# Side-chain changes in a nanobody against an Emticicia PIN domain protein

A helical leucine, surrounded in the starting model by hydrophobic side chains of the binder, marks this site on a PIN domain-containing protein from Emticicia. The binder was a 114-residue nanobody, numbered here sequentially along its chain. All structures and outcomes below are predictions from a structural model, plausible but not verified by experiment.

Target sequence: MKTYIVDANVLMSILISGKAVYRNLLKEYVFLSSDFAFIEIDKYQKVILQKAKLDNDSFKHFSYFVFSNVHFLPNYVIDENVKQKAIALVSDVDIKDVAYVALSMQLDITLLTRDQVLHDGLRKKGFRSIQMFDDFLRNA

Starting nanobody: QVQLVESGGGLVQVGGSLRLSCVVSGSTFLPILFGWYRQAPGKRREMVADINVNDRRKYAGSVKGRFTISRDNAKKTSYLQMNNVKPEDTGVYYCRLVSAPYYWGQGTQVTVSS

The two are predicted to dock like this:
Amino acid sequence: MKTYIVDANVLMSILISGKAVYRNLLKEYVFLSSDFAFIEIDKYQKVILQKAKLDNDSFKHFSYFVFSNVHFLPNYVIDENVKQKAIALVSDVDIKDVAYVALSMQLDITLLTRDQVLHDGLRKKGFRSIQMFDDFLRNA
Amino acid sequence: QVQLVESGGGLVQVGGSLRLSCVVSGSTFLPILFGWYRQAPGKRREMVADINVNDRRKYAGSVKGRFTISRDNAKKTSYLQMNNVKPEDTGVYYCRLVSAPYYWGQGTQVTVSS
């Protein structure tokens, strides 16, 4: 199975939409993320609930499914020199995404994002392990 | 429980070759990356090579062209082939497995002599 890294924004988009296709996608591919994603998702919990397309009970079951099928890795799996490289790379583009970029660098696994500015900025700097989530979905 | 056991270390002459093995025993969920690191006396542990779940390989600049990382999924083993060794390759070599959860091995000594 192919393996990808997803940021919190991709995860929140999946949770809000609640589409059945994501159940198949989460079983067909291996998705990793940073444990930093928990902090981000928790921060926007009320917004996610307000925007969720599923009713409350269905959303709870779907959320459990999503969080049970994404592998969240602790920050300490990333070497310090890799973290410093990621900081240098993203600091003038979008610093809030450093955890996901660092993880992508450490593992050499493609980061899926919805942030066009991050994607384009990093690719201009030669970082090619990043892909727009919408492009991934069209080709999945 | 999961254990990582490195083997194949020892004394090797400058310009010689050595092959390290890292065997995973026990059950693992989702082996994402095998990594080899080394630590020389008085220095911090540094990455030497890694191989991810997609068989993509990375090498430290100091070993590129001389060392080759590989893995055998059936044997749950990673190998580090060290060719044309130099004195600066001396150190304790550690295997790392990034999985859920992640693991380090205990290390194997490599000494390069004239």

That leucine, target Leu107, lay among other nonpolar residues, including Leu32, Leu73 and Val77, with the acidic Asp79 and Asp108 in neighboring loops. Each variant was built from the best design so far and compared with it.

## 1. Ile32 to Met

Binder Ile32, in CDR1, packed against target Leu32, Leu73 and Leu107. The Met variant was predicted to bind the target worse and was dropped. No reliable pose emerged, but flexible, unbranched methionine may have fitted this leucine cluster less snugly than isoleucine.

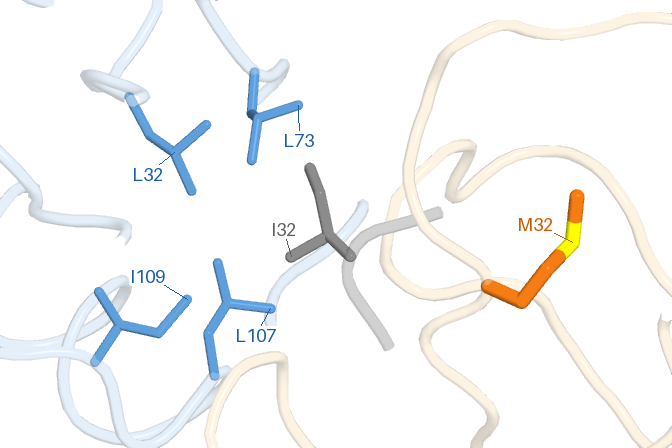
Ile32 to Met, overlaid on the earlier pose near target Leu32, Leu73, Leu107 and Ile109, with the old side chain gray, the new one orange and target residues blue. Dashes in these pictures mark polar contacts in a single prediction; a bond that most other predictions lack is treated as absent in the text.

## 2. Asn52 to Tyr

Binder Asn52, in CDR2, hydrogen-bonded to the backbone of target Leu107 and Asp108. With Tyr there, predicted binding weakened, and the change was discarded. The model could not place the variant confidently. A bulky ring probably could not reproduce the bonds of a compact amide.

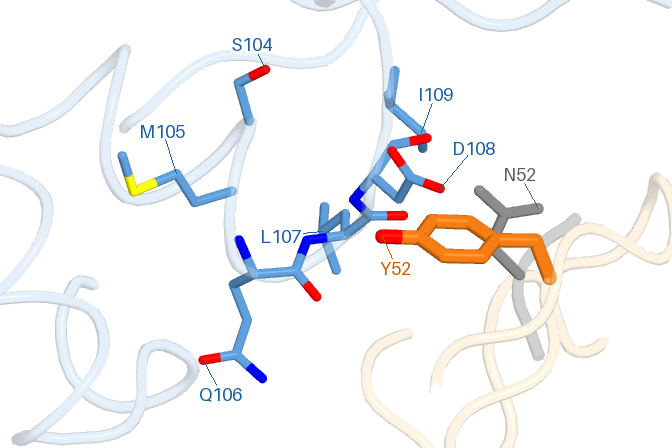
Asn52 to Tyr, overlaid on the earlier pose beside target Ser104 through Ile109.

## 3. Leu33 to Arg

Binder Leu33, in CDR1, rested on target Leu107. The sequence containing Arg was expected to bind more loosely and was not kept. Its pose was uncertain, although a long, charged side chain would plausibly be a poor partner for leucine.

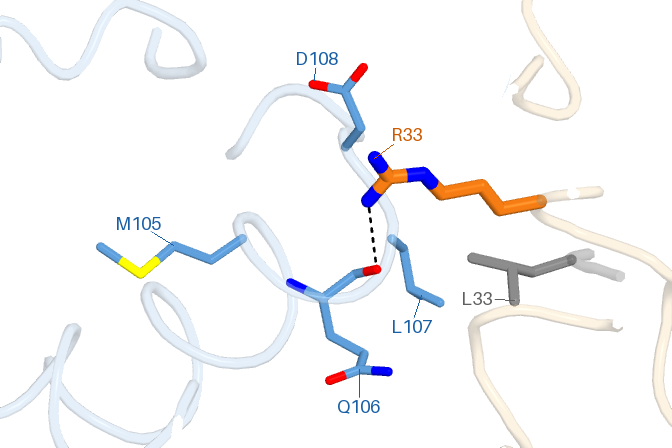
Leu33 to Arg near target Met105, Gln106, Leu107 and Asp108.

## 4. Arg96 to Met

Binder Arg96, in CDR3, packed on target Val77, hydrogen-bonded to its backbone and formed a salt bridge with Asp79. The Met variant was predicted to bind worse and was set aside. It gave no dependable pose. Methionine retains much of arginine's length but lacks its charge and hydrogen-bond donors, which likely mattered.

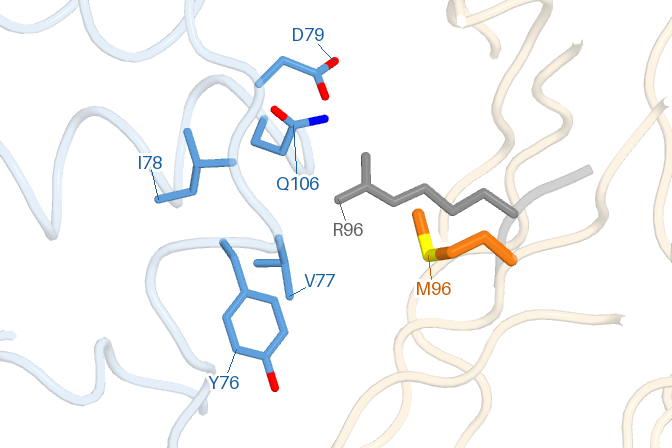
Arg96 to Met near target Tyr76, Val77, Ile78, Asp79 and Gln106.

## 5. Leu33 to Tyr

Tyrosine replaced binder Leu33, the CDR1 contact with target Leu107. Computed binding weakened relative to the best design so far, which kept Leu. The variant's placement was unresolved, but the ring and hydroxyl may have been too much for a space suited to leucine.

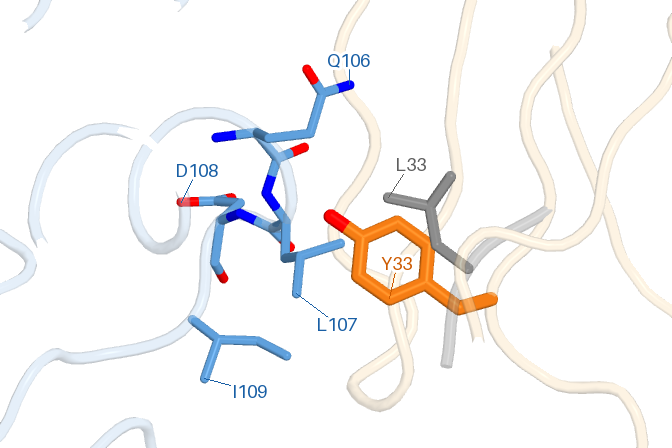
Leu33 to Tyr, overlaid on the earlier pose near target Gln106, Leu107, Asp108 and Ile109.

## 6. Val98 to Tyr

Binder Val98, in CDR3, also lay against target Leu107. The sequence containing Tyr was predicted to bind more loosely and was dropped. No trustworthy pose was obtained. Crowding was a possible cause, since tyrosine needs far more room than valine.

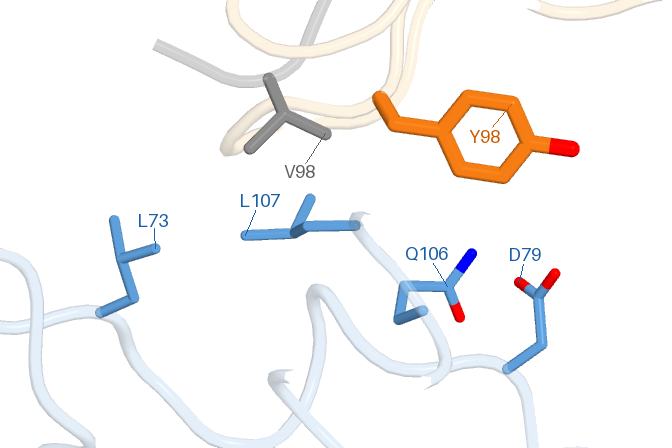
Val98 to Tyr near target Leu73, Asp79, Gln106 and Leu107.

## 7. Arg96 to Val

Valine replaced binder Arg96, which engaged target Val77 and Asp79. The Val variant was modelled as binding worse and was discarded. Its pose remained in doubt. Like methionine, valine can form neither the salt bridge nor the side-chain hydrogen bond, suggesting that hydrophobic contact alone was insufficient here.

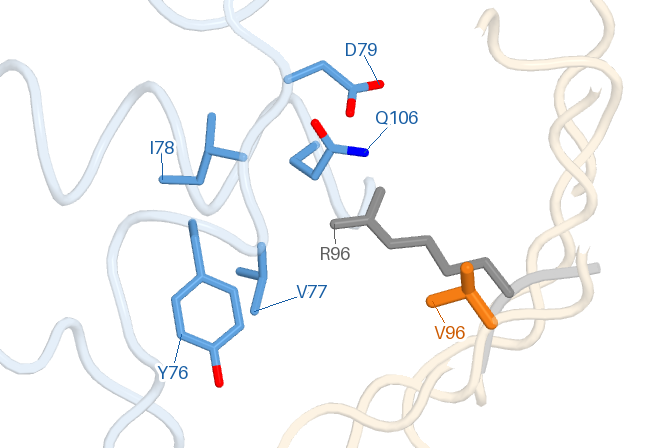
Arg96 to Val near target Tyr76, Val77, Ile78, Asp79 and Gln106.

## 8. Asp55 to Glu

Binder Asp55, in CDR2, had no consistent contact with the target. With Glu, predicted binding was about unchanged, and Asp was retained. The variant lacked a confident pose, but lengthening an acidic side chain away from the interface would be expected to matter little.

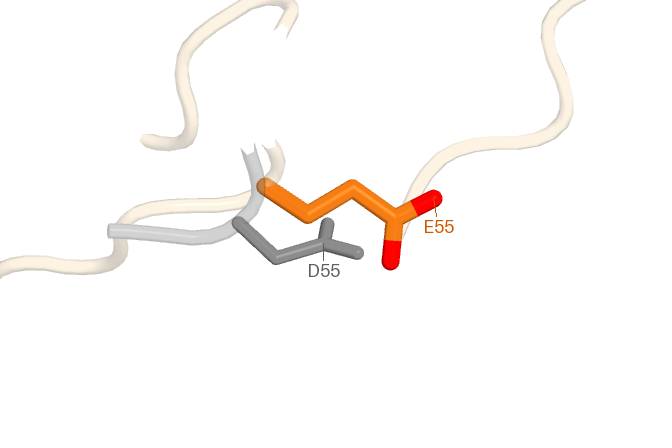
Asp55 to Glu, with no target residue close enough to be drawn.

## 9. Arg56 to Gly

Binder Arg56, in CDR2, packed against target Asp108 and formed a salt bridge with it. The sequence containing Gly was expected to bind more loosely and was not adopted. The model settled on no firm pose. Removing the side chain presumably forfeited contact with Asp108 and may have loosened the loop.

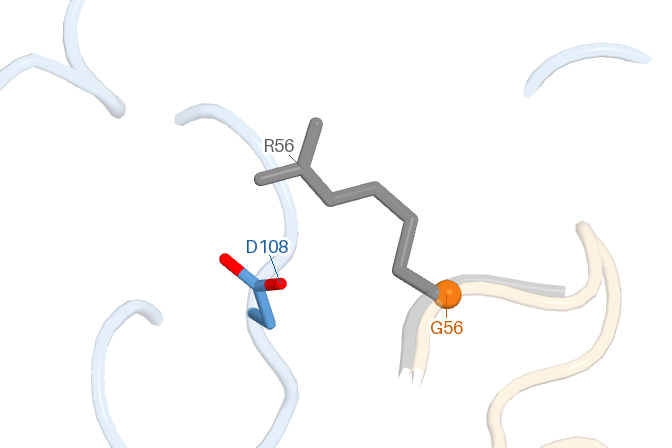
Arg56 to Gly, overlaid on the earlier pose near target Asp108.

## 10. Leu33 to Phe

Phenylalanine took the place of binder Leu33 against target Leu107. The Phe variant was predicted to bind worse and was dropped. Its pose was unreliable. Because phenylalanine has no hydroxyl, polarity alone seemed unlikely to explain the tyrosine result, leaving size or shape as the likelier cause.

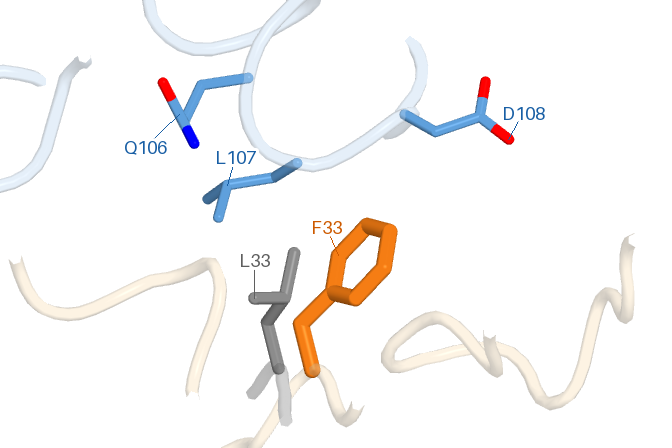
Leu33 to Phe near target Gln106, Leu107 and Asp108.

## 11. Leu33 to Ile

Binder Leu33, packed on target Leu107, was exchanged for its isomer. Computed binding weakened with Ile, so Leu stayed. The variant could not be positioned with confidence. Isoleucine matches leucine in volume but branches closer to the backbone, which suggested that shape mattered.

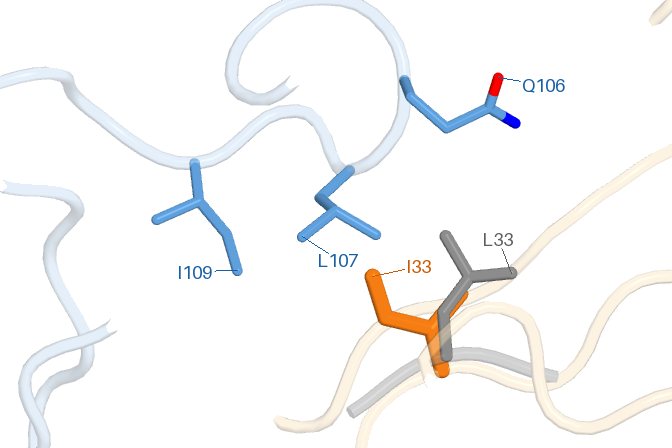
Leu33 to Ile, overlaid on the earlier pose near target Gln106, Leu107 and Ile109.

## 12. Leu33 to Ala

The side chain of binder Leu33, which met target Leu107, was cut to a methyl group. The sequence containing Ala was predicted to bind more loosely and was discarded. Again the pose was uncertain. Alanine was probably too short, consistent with a position closely fitted to leucine.

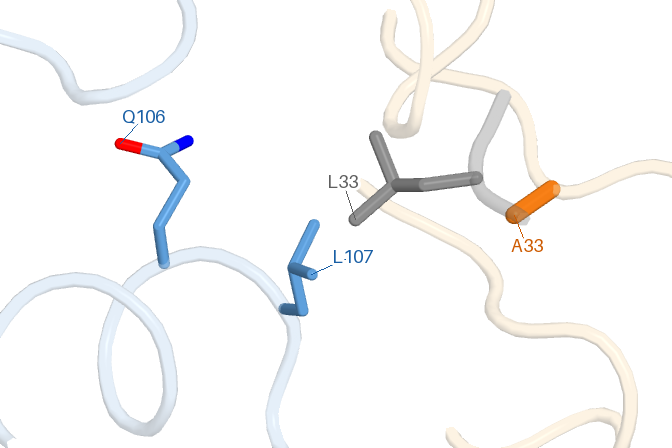
Leu33 to Ala, overlaid on the earlier pose near target Gln106 and Leu107.

## 13. Arg56 to Ser

Serine replaced binder Arg56, the salt-bridge partner of target Asp108. The Ser variant was modelled as binding worse and was not kept. No dependable pose was found. As with glycine, the residue may have been too small to reach Asp108.

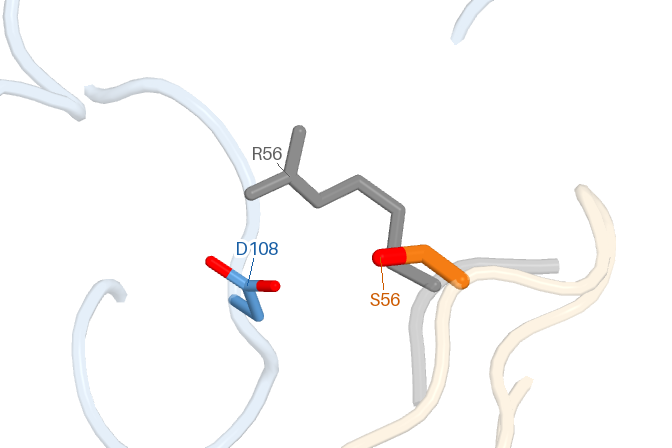
Arg56 to Ser, overlaid on the earlier pose near target Asp108.

## 14. Lys58 to Arg

Binder Lys58, in CDR2, hydrogen-bonded to the backbone of target Met105 and Gln106. With Arg, predicted binding improved, and this variant became the best design so far.

Arg58 kept those bonds and added packing against target Asp108, while binder Asn54 gained a hydrogen bond to the backbone of target Thr3. The broad guanidinium group probably suited the carbonyls at the end of this helix while also covering the adjacent loop.

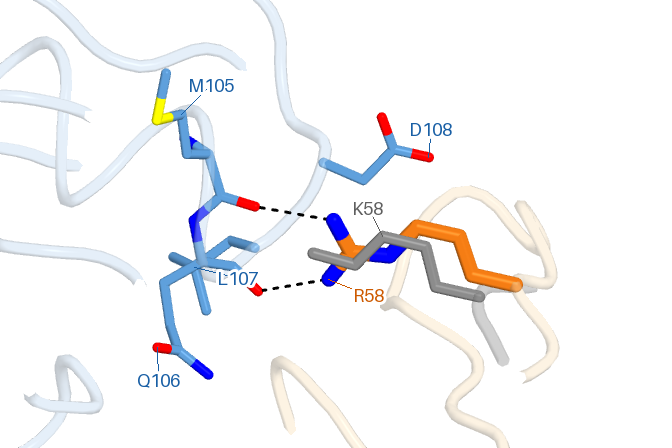
Lys58 to Arg near target Met105, Gln106, Leu107 and Asp108.

## 15. Pro101 to Gly

Binder Pro101, in CDR3, made no steady contact with the target. The sequence containing Gly was predicted to bind much more tightly and was carried forward, together with Arg58.

Gly101 only grazed target Tyr76 and Val77. Elsewhere, binder Phe29 gained packing on target His71, and binder Tyr37 lost its hydrogen bond to target Asp79. These contacts did not explain so large a gain. Removing proline's backbone constraint may have let CDR3 settle more favorably.

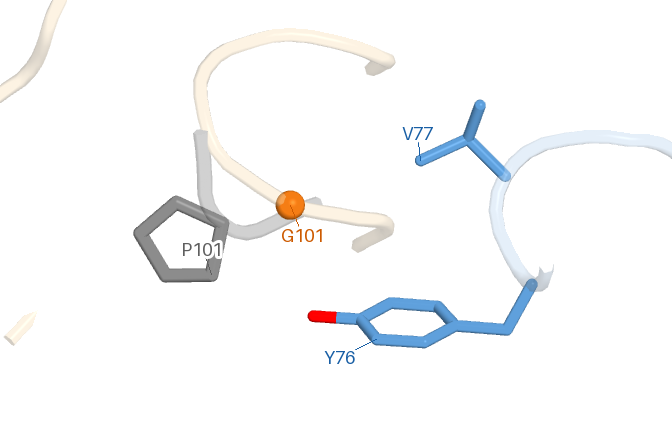
Pro101 to Gly near target Tyr76 and Val77.

## 16. Arg56 to Glu

In the design carrying Arg58 and Gly101, binder Arg56 still paired with target Asp108 and was changed to glutamate. The Glu variant was predicted to bind worse and was dropped. Glu56 placed a negative charge close to Asp108, and the likely repulsion apparently outweighed new packing between binder Asn52 and target Ile109.

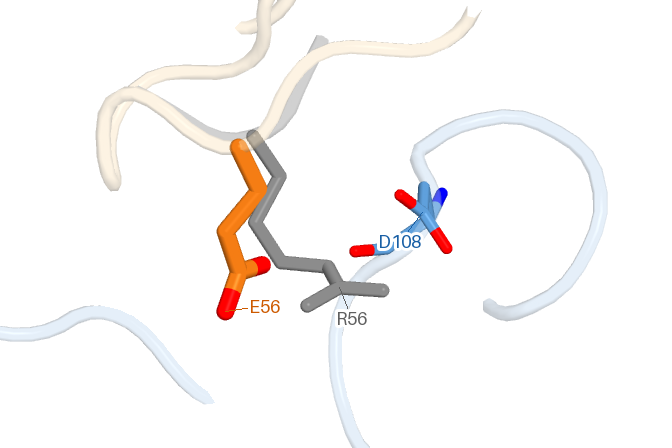
Arg56 to Glu near target Asp108.

## 17. Tyr102 to Asp

Binder Tyr102, in CDR3, packed on target Tyr76 and Val77 and by this stage also hydrogen-bonded to Asp79. With Asp, computed binding improved, and the change joined Arg58 and Gly101 in the best design so far.

Asp102 kept the packing but not the hydrogen bond, while binder Tyr37, in the framework, regained its own bond to target Asp79. The smaller side chain may have made way for Tyr37, although this exchange did not clearly account for the gain.

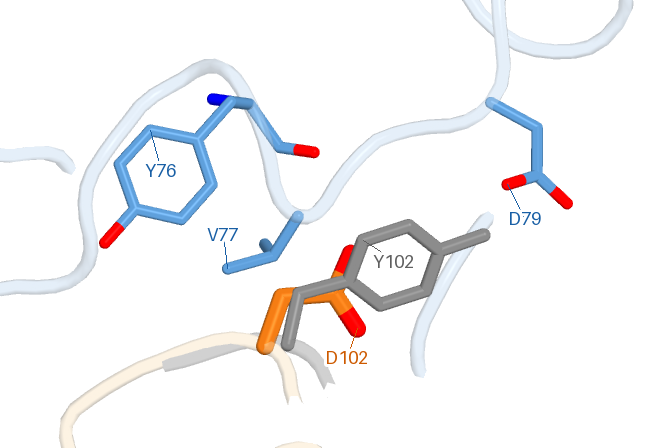
Tyr102 to Asp near target Tyr76, Val77 and Asp79.

## 18. Arg56 to Asn

Binder Arg56, still bridged to target Asp108, was replaced by a neutral amide. The sequence containing Asn was predicted to bind about as tightly, and Arg was retained.

Asn56 only brushed Asp108, so the salt bridge appeared dispensable in this design. Arg58, which also contacted Asp108, may have compensated. Glycine and serine had been tested before the three adopted changes, so the effects of side chain and background could not be separated.

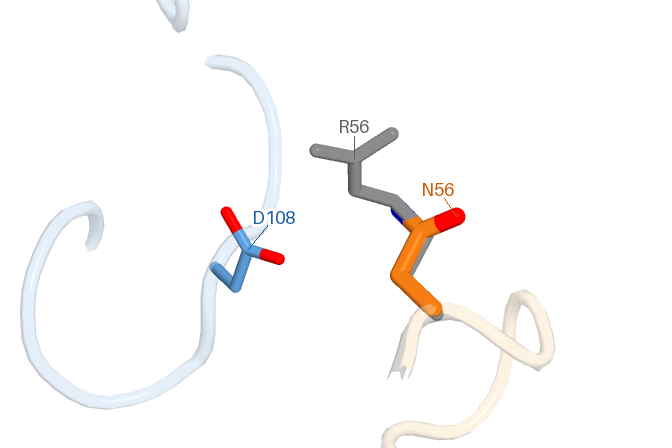
Arg56 to Asn near target Asp108.

## The best design and what the target favors

The best design overall combined Lys58 to Arg, Pro101 to Gly and Tyr102 to Asp. It was predicted to bind far better than the starting nanobody, and its interface was modelled with confidence.

Final nanobody: QVQLVESGGGLVQVGGSLRLSCVVSGSTFLPILFGWYRQAPGKRREMVADINVNDRRRYAGSVKGRFTISRDNAKKTSYLQMNNVKPEDTGVYYCRLVSAGDYWGQGTQVTVSS

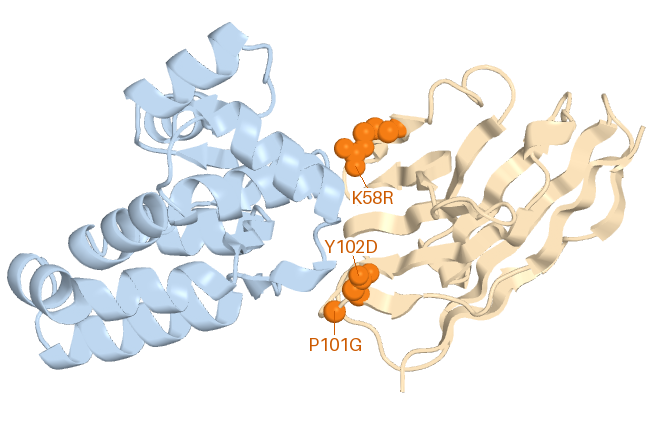
The final complex, with the target pale blue, the binder pale orange and side chains that differ from the start as orange spheres.

The predictions favored closely fitted aliphatic side chains around target Leu107: isoleucine at binder position 32, leucine at 33 and valine at 98. Around this core, they favored hydrogen bonds to the target backbone, from binder Asn52 to Leu107 and Asp108, and from binder Arg58 to Met105 and Gln106. Target Asp79 was best served by a salt bridge from binder Arg96, joined in the final model by a hydrogen bond from Tyr37. Opposite target Asp108, binder position 56 accepted arginine or, in the improved design, asparagine. Beside target Tyr76 and Val77, the model preferred flexible glycine at binder position 101 and, with it, aspartate over tyrosine at 102.

The predictions argued against aromatic rings at binder positions 33, 52 and 98, even conservative changes to the nonpolar core, nonpolar replacements for Arg96, and a very small or negatively charged residue at 56 facing target Asp108.